Side-chain swaps in a minibinder against Deinococcus NrdI

The starting design is a 74-residue minibinder that rests a helix, several strands and a loop against a loop-rich surface of the NrdI protein from Deinococcus. Every structure here comes from a prediction model and every effect on binding from its assessment of the interface, so nothing is measured.

Target sequence: MQLIYDTLTGNTRRFAHKVADLTGLEAVALKEASPQEPYLLLTYTFGSGAVPDTTRAFLQVHAPLMRGVVSSGSFHWGENFGRAGEVIAGAYGVPFVMRVNKSGNLSDARAVAEWVRAQ

Starting binder: SLENAEILARDILVVGDIIIFATAYRAPDGRHHVLLEVRDEEGRVLEKGVVPIDPAADPAATMRRIARDIVDVN

In silico complex, binder last:
Amino acid sequence: MQLIYDTLTGNTRRFAHKVADLTGLEAVALKEASPQEPYLLLTYTFGSGAVPDTTRAFLQVHAPLMRGVVSSGSFHWGENFGRAGEVIAGAYGVPFVMRVNKSGNLSDARAVAEWVRAQ
Amino acid sequence: SLENAEILARDILVVGDIIIFATAYRAPDGRHHVLLEVRDEEGRVLEKGVVPIDPAADPAATMRRIARDIVDVN
Repeated sequence: MQLIYDTLTGNTRRFAHKVADLTGLEAVALKEASPQEPYLLLTYTFGSGAVPDTTRAFLQVHAPLMRGVVSSGSFHWGENFGRAGEVIAGAYGVPFVMRVNKSGNLSDARAVAEWVRAQ
Repeated sequence: SLENAEILARDILVVGDIIIFATAYRAPDGRHHVLLEVRDEEGRVLEKGVVPIDPAADPAATMRRIARDIVDVN
């Protein structure tokens, strides 16, 4: 399994690397990814909770190998916090594994790593 | 929109190859917000969002904290 991340301000990249360190999985930036194996998507939410355009474009081609989604956001967005991940999970029928505030903490990364190991 | 708003504070954060413009403002209804606008090095708007803030708090300090929290710089 791979970790594939989309990031705007670096938060999602930093969280993806925390998970990679705990799991030994490869973390690849979405703009550079051409997945040949199952992957966990880590994306972001900004403002309104819309799915990022770059993530949307990627999933039009690569959704079949996606096994779950994590969404980074900020508590400042209130109800829209992490919403992009919820939208993706609903649209593609995959688990919405976790909402993460900013780059997350070690507890967040451990929870995602545990989910990855159970797959 | 900022068109009918009172500007309370502004700042700019540079994070790698993106630039975050932060504007704290009072809307016509008296509510306070922070507008965050992310641009690339060429000035193209990549993302935009609005965060409500406490009108009793210092708008400049609140705005800067929110902008830093969005980027997660420590």

On the binder's helix, I66 lies against target H76, D69 pairs with target H76 and K102, and I70 sits among target F46, H76 and W77. Binder V51 joins that aromatic patch from a strand, while binder I18, V38, L46, E47 and V71 together cover target L8, T9 and F46. Each mutant is compared with the parent sequence, meaning the best design so far, and swaps are always in the binder.

The first mutant is D69Y+D72S. Binder D69 hydrogen-bonds to target H76 and forms a salt bridge with K102, while binder D72 touches target N11 and K102, salt-bridges to R14 and hydrogen-bonds to S103. Introducing the pair is predicted to lower binding sharply. The model finds no reliable placement for the binder. Removing two negative charges beside positive target residues is a plausible cause, though the swaps can't be separated.

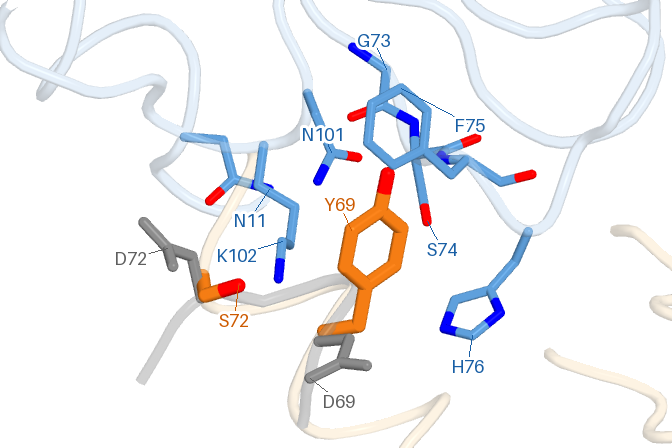
D69Y+D72S laid onto the parent's pose near target N11, H76 and K102, with old side chains gray, new ones orange and target residues blue. These views use one predicted model apiece and draw its polar contacts as dashes; the text follows the consensus of the predictions, so the two can differ.

K48R+G49A changes two residues that only graze target F46 and G47, with the glycine also near target W77. The modelled complex binds less tightly than that of the parent sequence, and its arrangement is uncertain. Such faint contacts explain little, although alanine may need room that glycine doesn't.

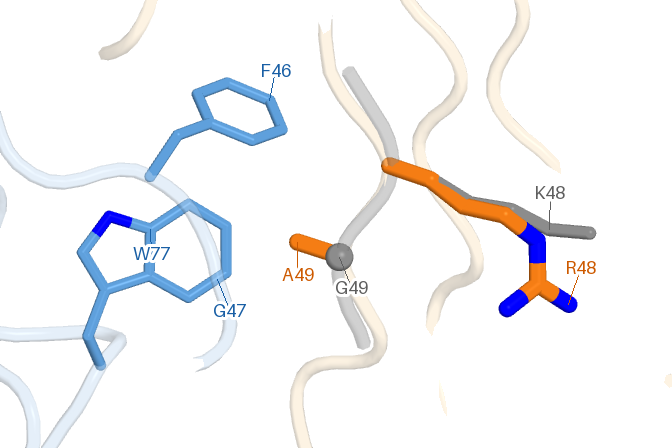
K48R+G49A laid onto the parent's pose near target F46, G47 and W77.

I70M replaces the helix residue that nestles against target F46, H76 and W77 and makes a backbone hydrogen bond to N11. The prediction marks this swap as affinity-reducing. No dependable docking emerges. Methionine is also hydrophobic, so the aromatic patch probably prefers isoleucine's branched, less flexible shape.

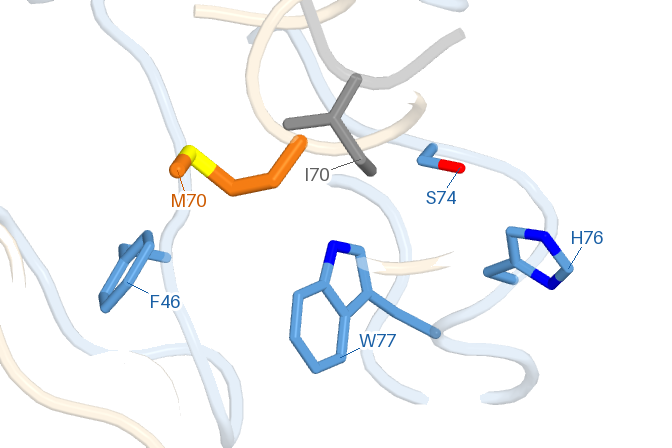
I70M with target F46, S74, H76 and W77.

I66V trims one carbon from the helix side chain lying against target H76. The binder carrying it is expected to fall far short of the parent sequence. It can't be placed with confidence, which suggests that valine is too short to support the histidine contact.

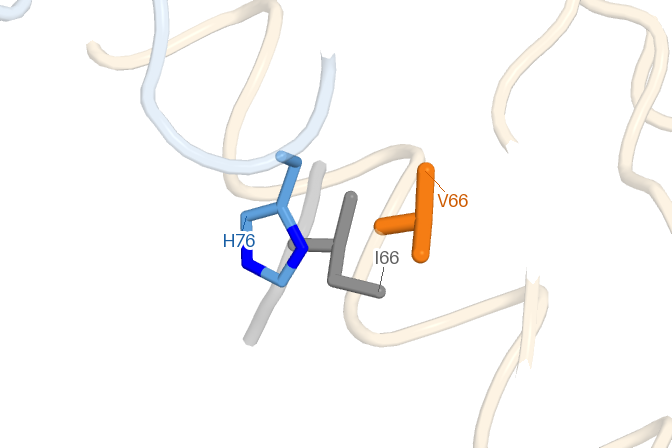
I66V beside target H76.

In E47I+V71L, the original glutamate leans on target L8 and F46, and the valine on target T9. Introducing both swaps is predicted to weaken binding greatly. There is no trustworthy pose to inspect, but isoleucine, which branches next to the backbone, may fit the binder's loop poorly.

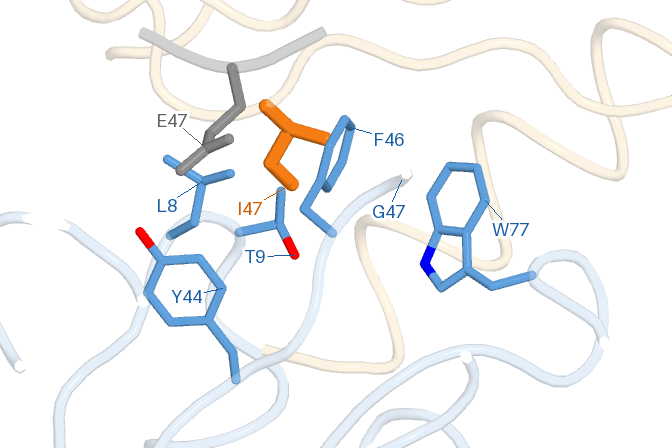
E47I laid onto the parent's pose near target L8, Y44 and F46.

G49W+I66H alters the glycine skimming target F46, G47 and W77, along with the isoleucine on target H76. The computed complex is far weaker than the parent's and has no settled geometry. Tryptophan could crowd the target, histidine could be a poor substitute for an aliphatic contact, or both.

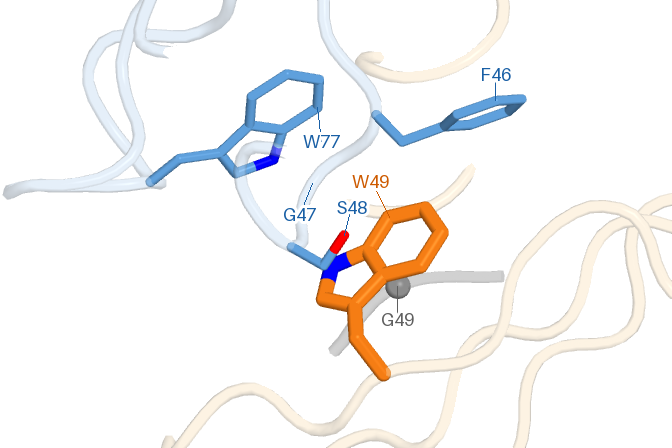
G49W with target F46, G47, S48 and W77.

E47L+I70T changes the glutamate on target L8 and F46 and the isoleucine in the target's aromatic patch. The pair is predicted to be strongly affinity-reducing, and the binding mode is unresolved. Threonine keeps the branching but is smaller and polar, so lost hydrophobic packing may contribute.

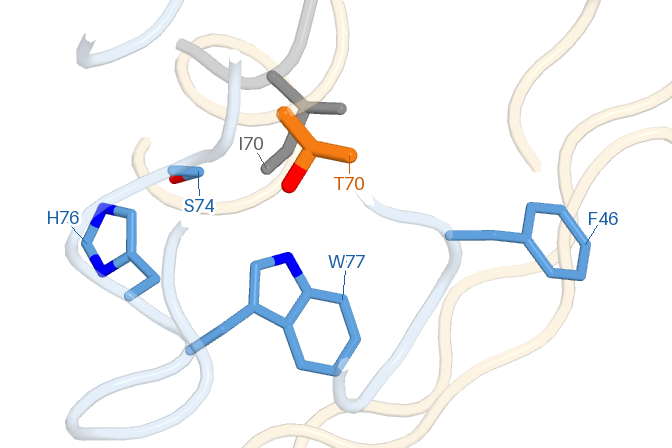
I70T with target F46, S74, H76 and W77.

D69E lengthens the acid that pairs with target H76 and K102. This binder is expected to underperform the parent sequence by a wide margin. The model can't dock it convincingly even though the charge is unchanged, so these polar contacts seem to depend on aspartate's exact reach.

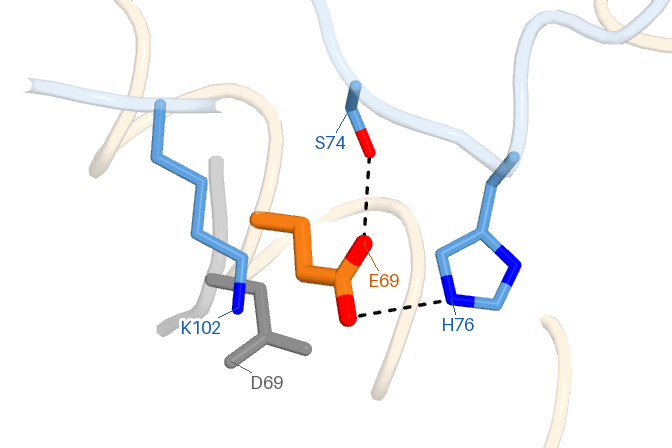
D69E with target S74, H76 and K102.

V71L alone enlarges the helix residue touching target T9. Introducing it is predicted to leave binding about the same, and the parent sequence stays. Leucine touches the same threonine. That tolerance points to E47I as the likelier problem in E47I+V71L.

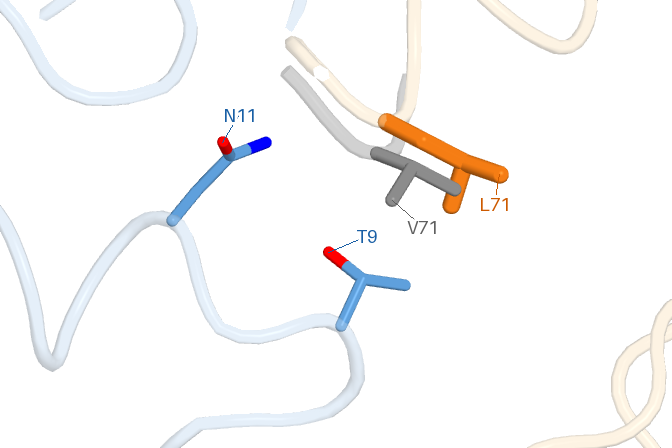
V71L with target T9 and N11.

L46F+E47Q changes neighboring loop residues that both contact target L8, with the glutamate also on target F46. The modelled complex binds much less tightly than the parent's, with no clear placement. All three mutants replacing binder E47 fare badly, hinting that glutamate matters here, but each carries a second swap.

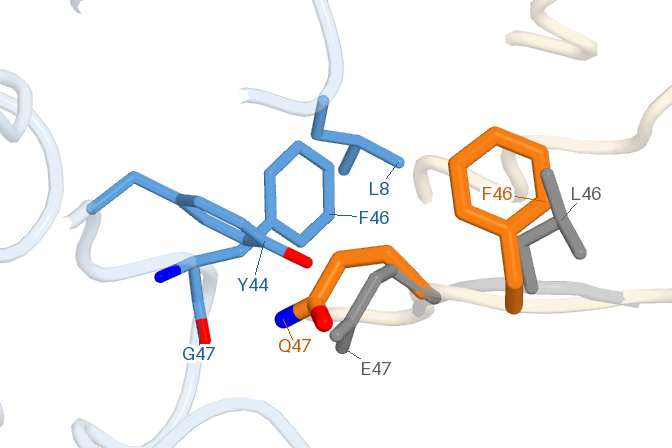
L46F+E47Q laid onto the parent's pose near target L8, Y44 and F46.

V38P+V71A replaces a strand valine on target L8 and F46 and the helix valine on target T9. The pair is predicted to enhance affinity and becomes the parent sequence. Binder P38 keeps both contacts, A71 only brushes target T9, N11 and R14, and binder V15 takes over from I18 against target T9. Proline may stiffen the local backbone, or alanine may let the binder settle differently, but neither swap is isolated.

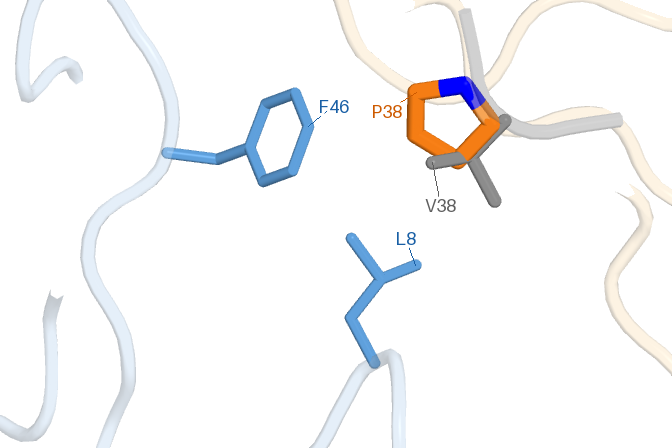
V38P with target L8 and F46.

I18V+F21H changes two residues on one strand, the first now just grazing target L8 and the second making no consistent target contact. The binder carrying them is predicted to outperform the parent sequence, so both are carried forward. Binder V18 still only grazes target L8 and binder H21 finds no steady partner, so the contacts don't explain the gain.

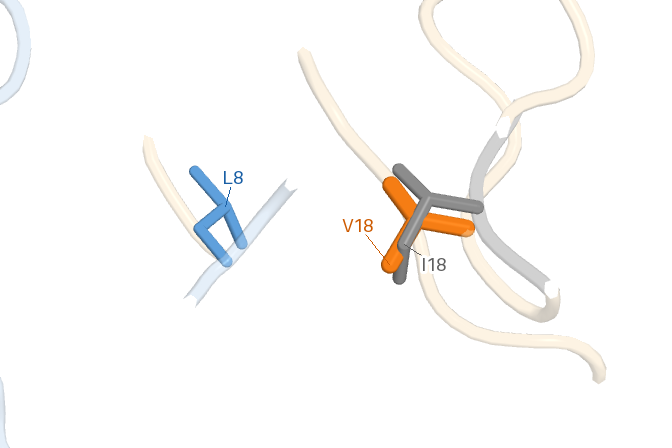
I18V beside target L8.

P38Y+V51T replaces the proline on target L8 and F46 and the valine on target H76 and W77. Introducing them is expected to cut binding severely. No reliable pose remains. Tyrosine may be too bulky where valine and proline fit, and threonine puts a hydroxyl into a largely nonpolar contact.

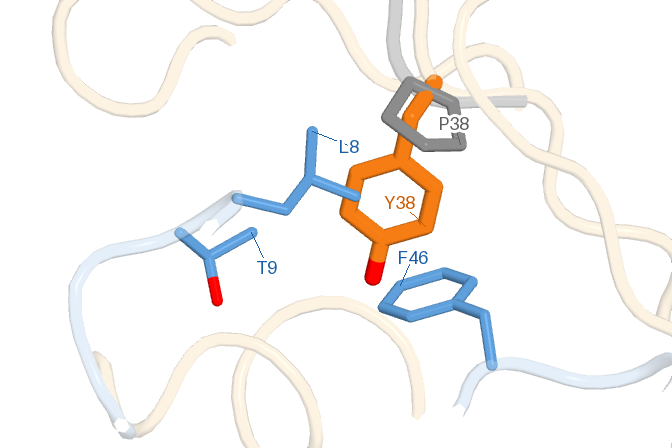
P38Y with target L8, T9 and F46.

I66Y puts an aromatic ring in place of the isoleucine on target H76. The computed complex is weaker than the parent's. Tyrosine still meets the histidine, but binder D69 loses its bonds to target H76 and K102. Elsewhere, binder D17 replaces V15 against target T9 and gains a salt bridge to target R13. Together with I66V, this suggests that the position needs enough bulk to reach the histidine without disturbing the nearby aspartate.

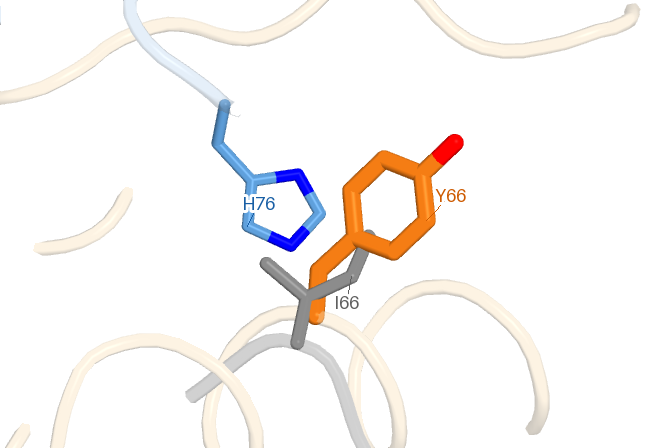
I66Y beside target H76.

L46R puts a charge on the loop residue covering target L8. The model rates it as affinity-reducing. Arginine keeps that contact, binder V18 replaces V15 on target T9, and binder D17 pairs with target R13. The target's leucine probably prefers a nonpolar partner.

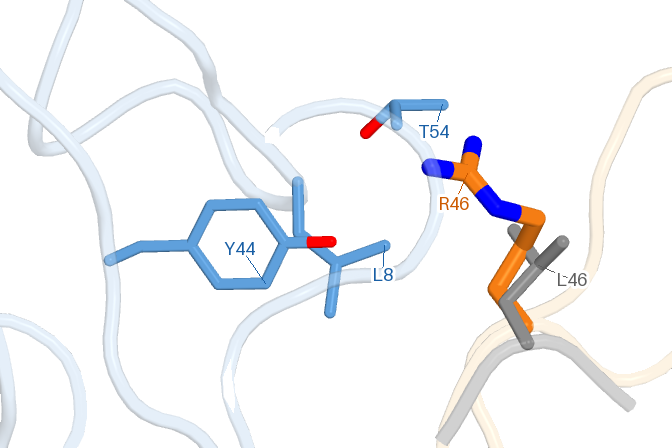
L46R with target L8, Y44 and T54.

D72G removes the side chain just past the helix, which in this parent touches target K102 and hydrogen-bonds to S103. This binder is predicted to outperform the parent sequence by a large margin and takes its place. The glycine backbone hydrogen-bonds to target R14, binder A71 gains a backbone hydrogen bond to target T9, and binder I70 regains contact with target F46. Glycine's small size and flexibility likely let the end of the helix seat more closely.

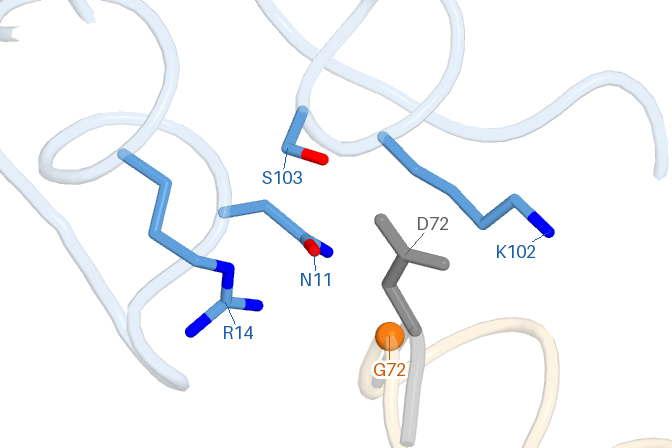
D72G with target N11, R14, K102 and S103.

L36Q changes a strand leucine that now rests on target F46. The modelled complex binds far less tightly than the parent's. Glutamine hardly reaches the ring. Binder V15 loses its contact with target T9, binder A71 its hydrogen bond there, and binder E47 its contact with target Y44. New contacts from binder D17 and V18 apparently can't make up for the lost hydrophobic cover on the phenylalanine.

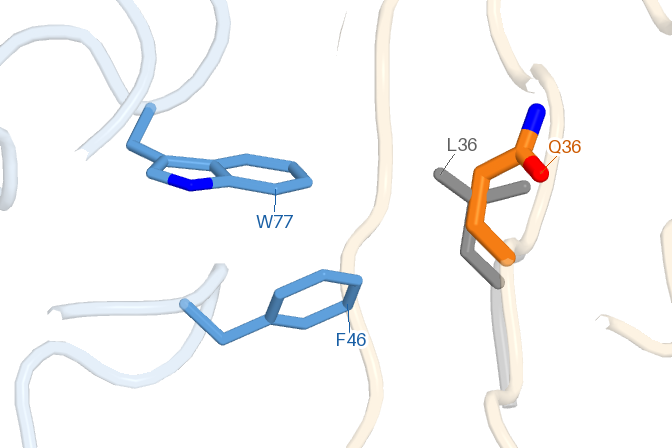
L36Q with target F46 and W77.

D69S+A71E replaces the aspartate bonded to target H76 and K102 and the alanine held against target T9. The prediction is a large loss of affinity. The binder shifts, with S69 making only a backbone hydrogen bond to target K102 and binder E71 bonding to target T9 and R14. Binder D17 gains contacts, but V15, L36 and E47 lose packing. New polar bonds don't seem to compensate for the original aspartate pairing and fit.

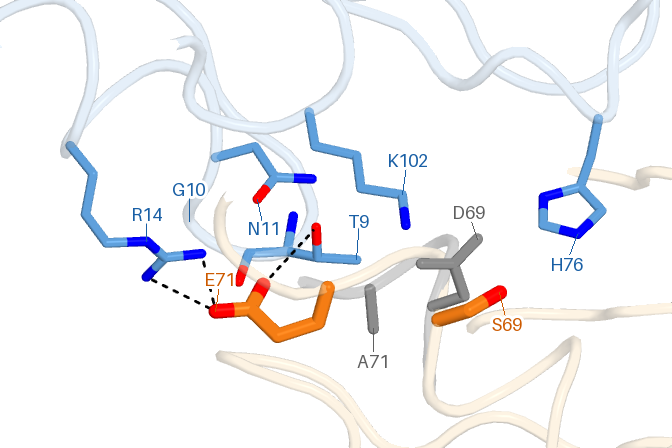
D69S+A71E with target T9, R14, H76 and K102.

L46F+G72N changes the leucine on target L8 and the glycine whose backbone bonds to target R14. The binder carrying both is expected to bind far more weakly than the parent sequence. The new phenylalanine still touches target L8, and the asparagine contacts target K102 and S103 much as aspartate did. Binder A71's backbone bond moves from target T9 to R14, and binder V15 and E47 lose packing. Restoring a side chain may undo the benefit of D72G, though L46F could contribute.

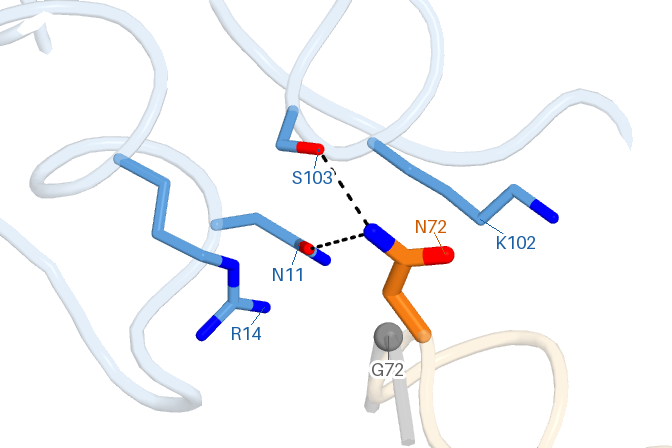
G72N with target N11, R14, K102 and S103.

The best design overall is the start plus I18V+F21H+V38P+V71A+D72G. It has a confidently modelled interface and is predicted to bind far better than the start.

Final binder: SLENAEILARDILVVGDVIIHATAYRAPDGRHHVLLEPRDEEGRVLEKGVVPIDPAADPAATMRRIARDIAGVN

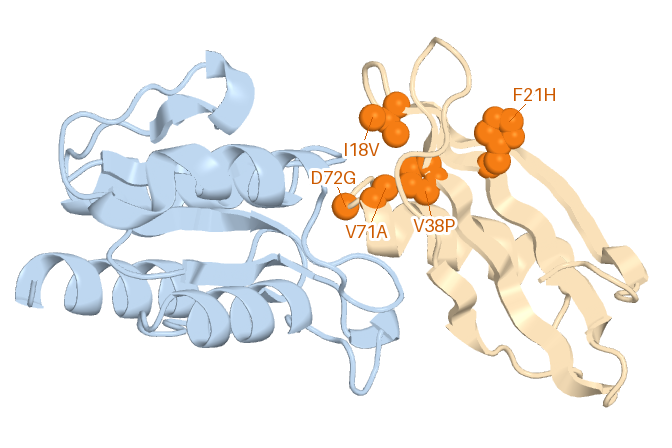
The final complex, with the target pale blue, the binder pale orange and side chains that differ from the start as orange spheres.

The predictions favor a binder that covers target L8, F46, H76 and W77 with closely fitted aliphatic side chains, here binder L36, P38, L46, V51, I66 and I70, while binder V15 and V18 lie against target T9 and L8. They favor aspartate specifically at binder position 69, facing target H76 and K102, and less certainly glutamate at binder position 47, against target Y44 and F46. At the end of the helix they favor small residues whose backbone can bond to target T9 and R14, with the clearest evidence for binder G72. The swaps they discourage are polar replacements for binder L36 or L46, changes in size or shape at I66 or I70, and even a charge-preserving extension of D69.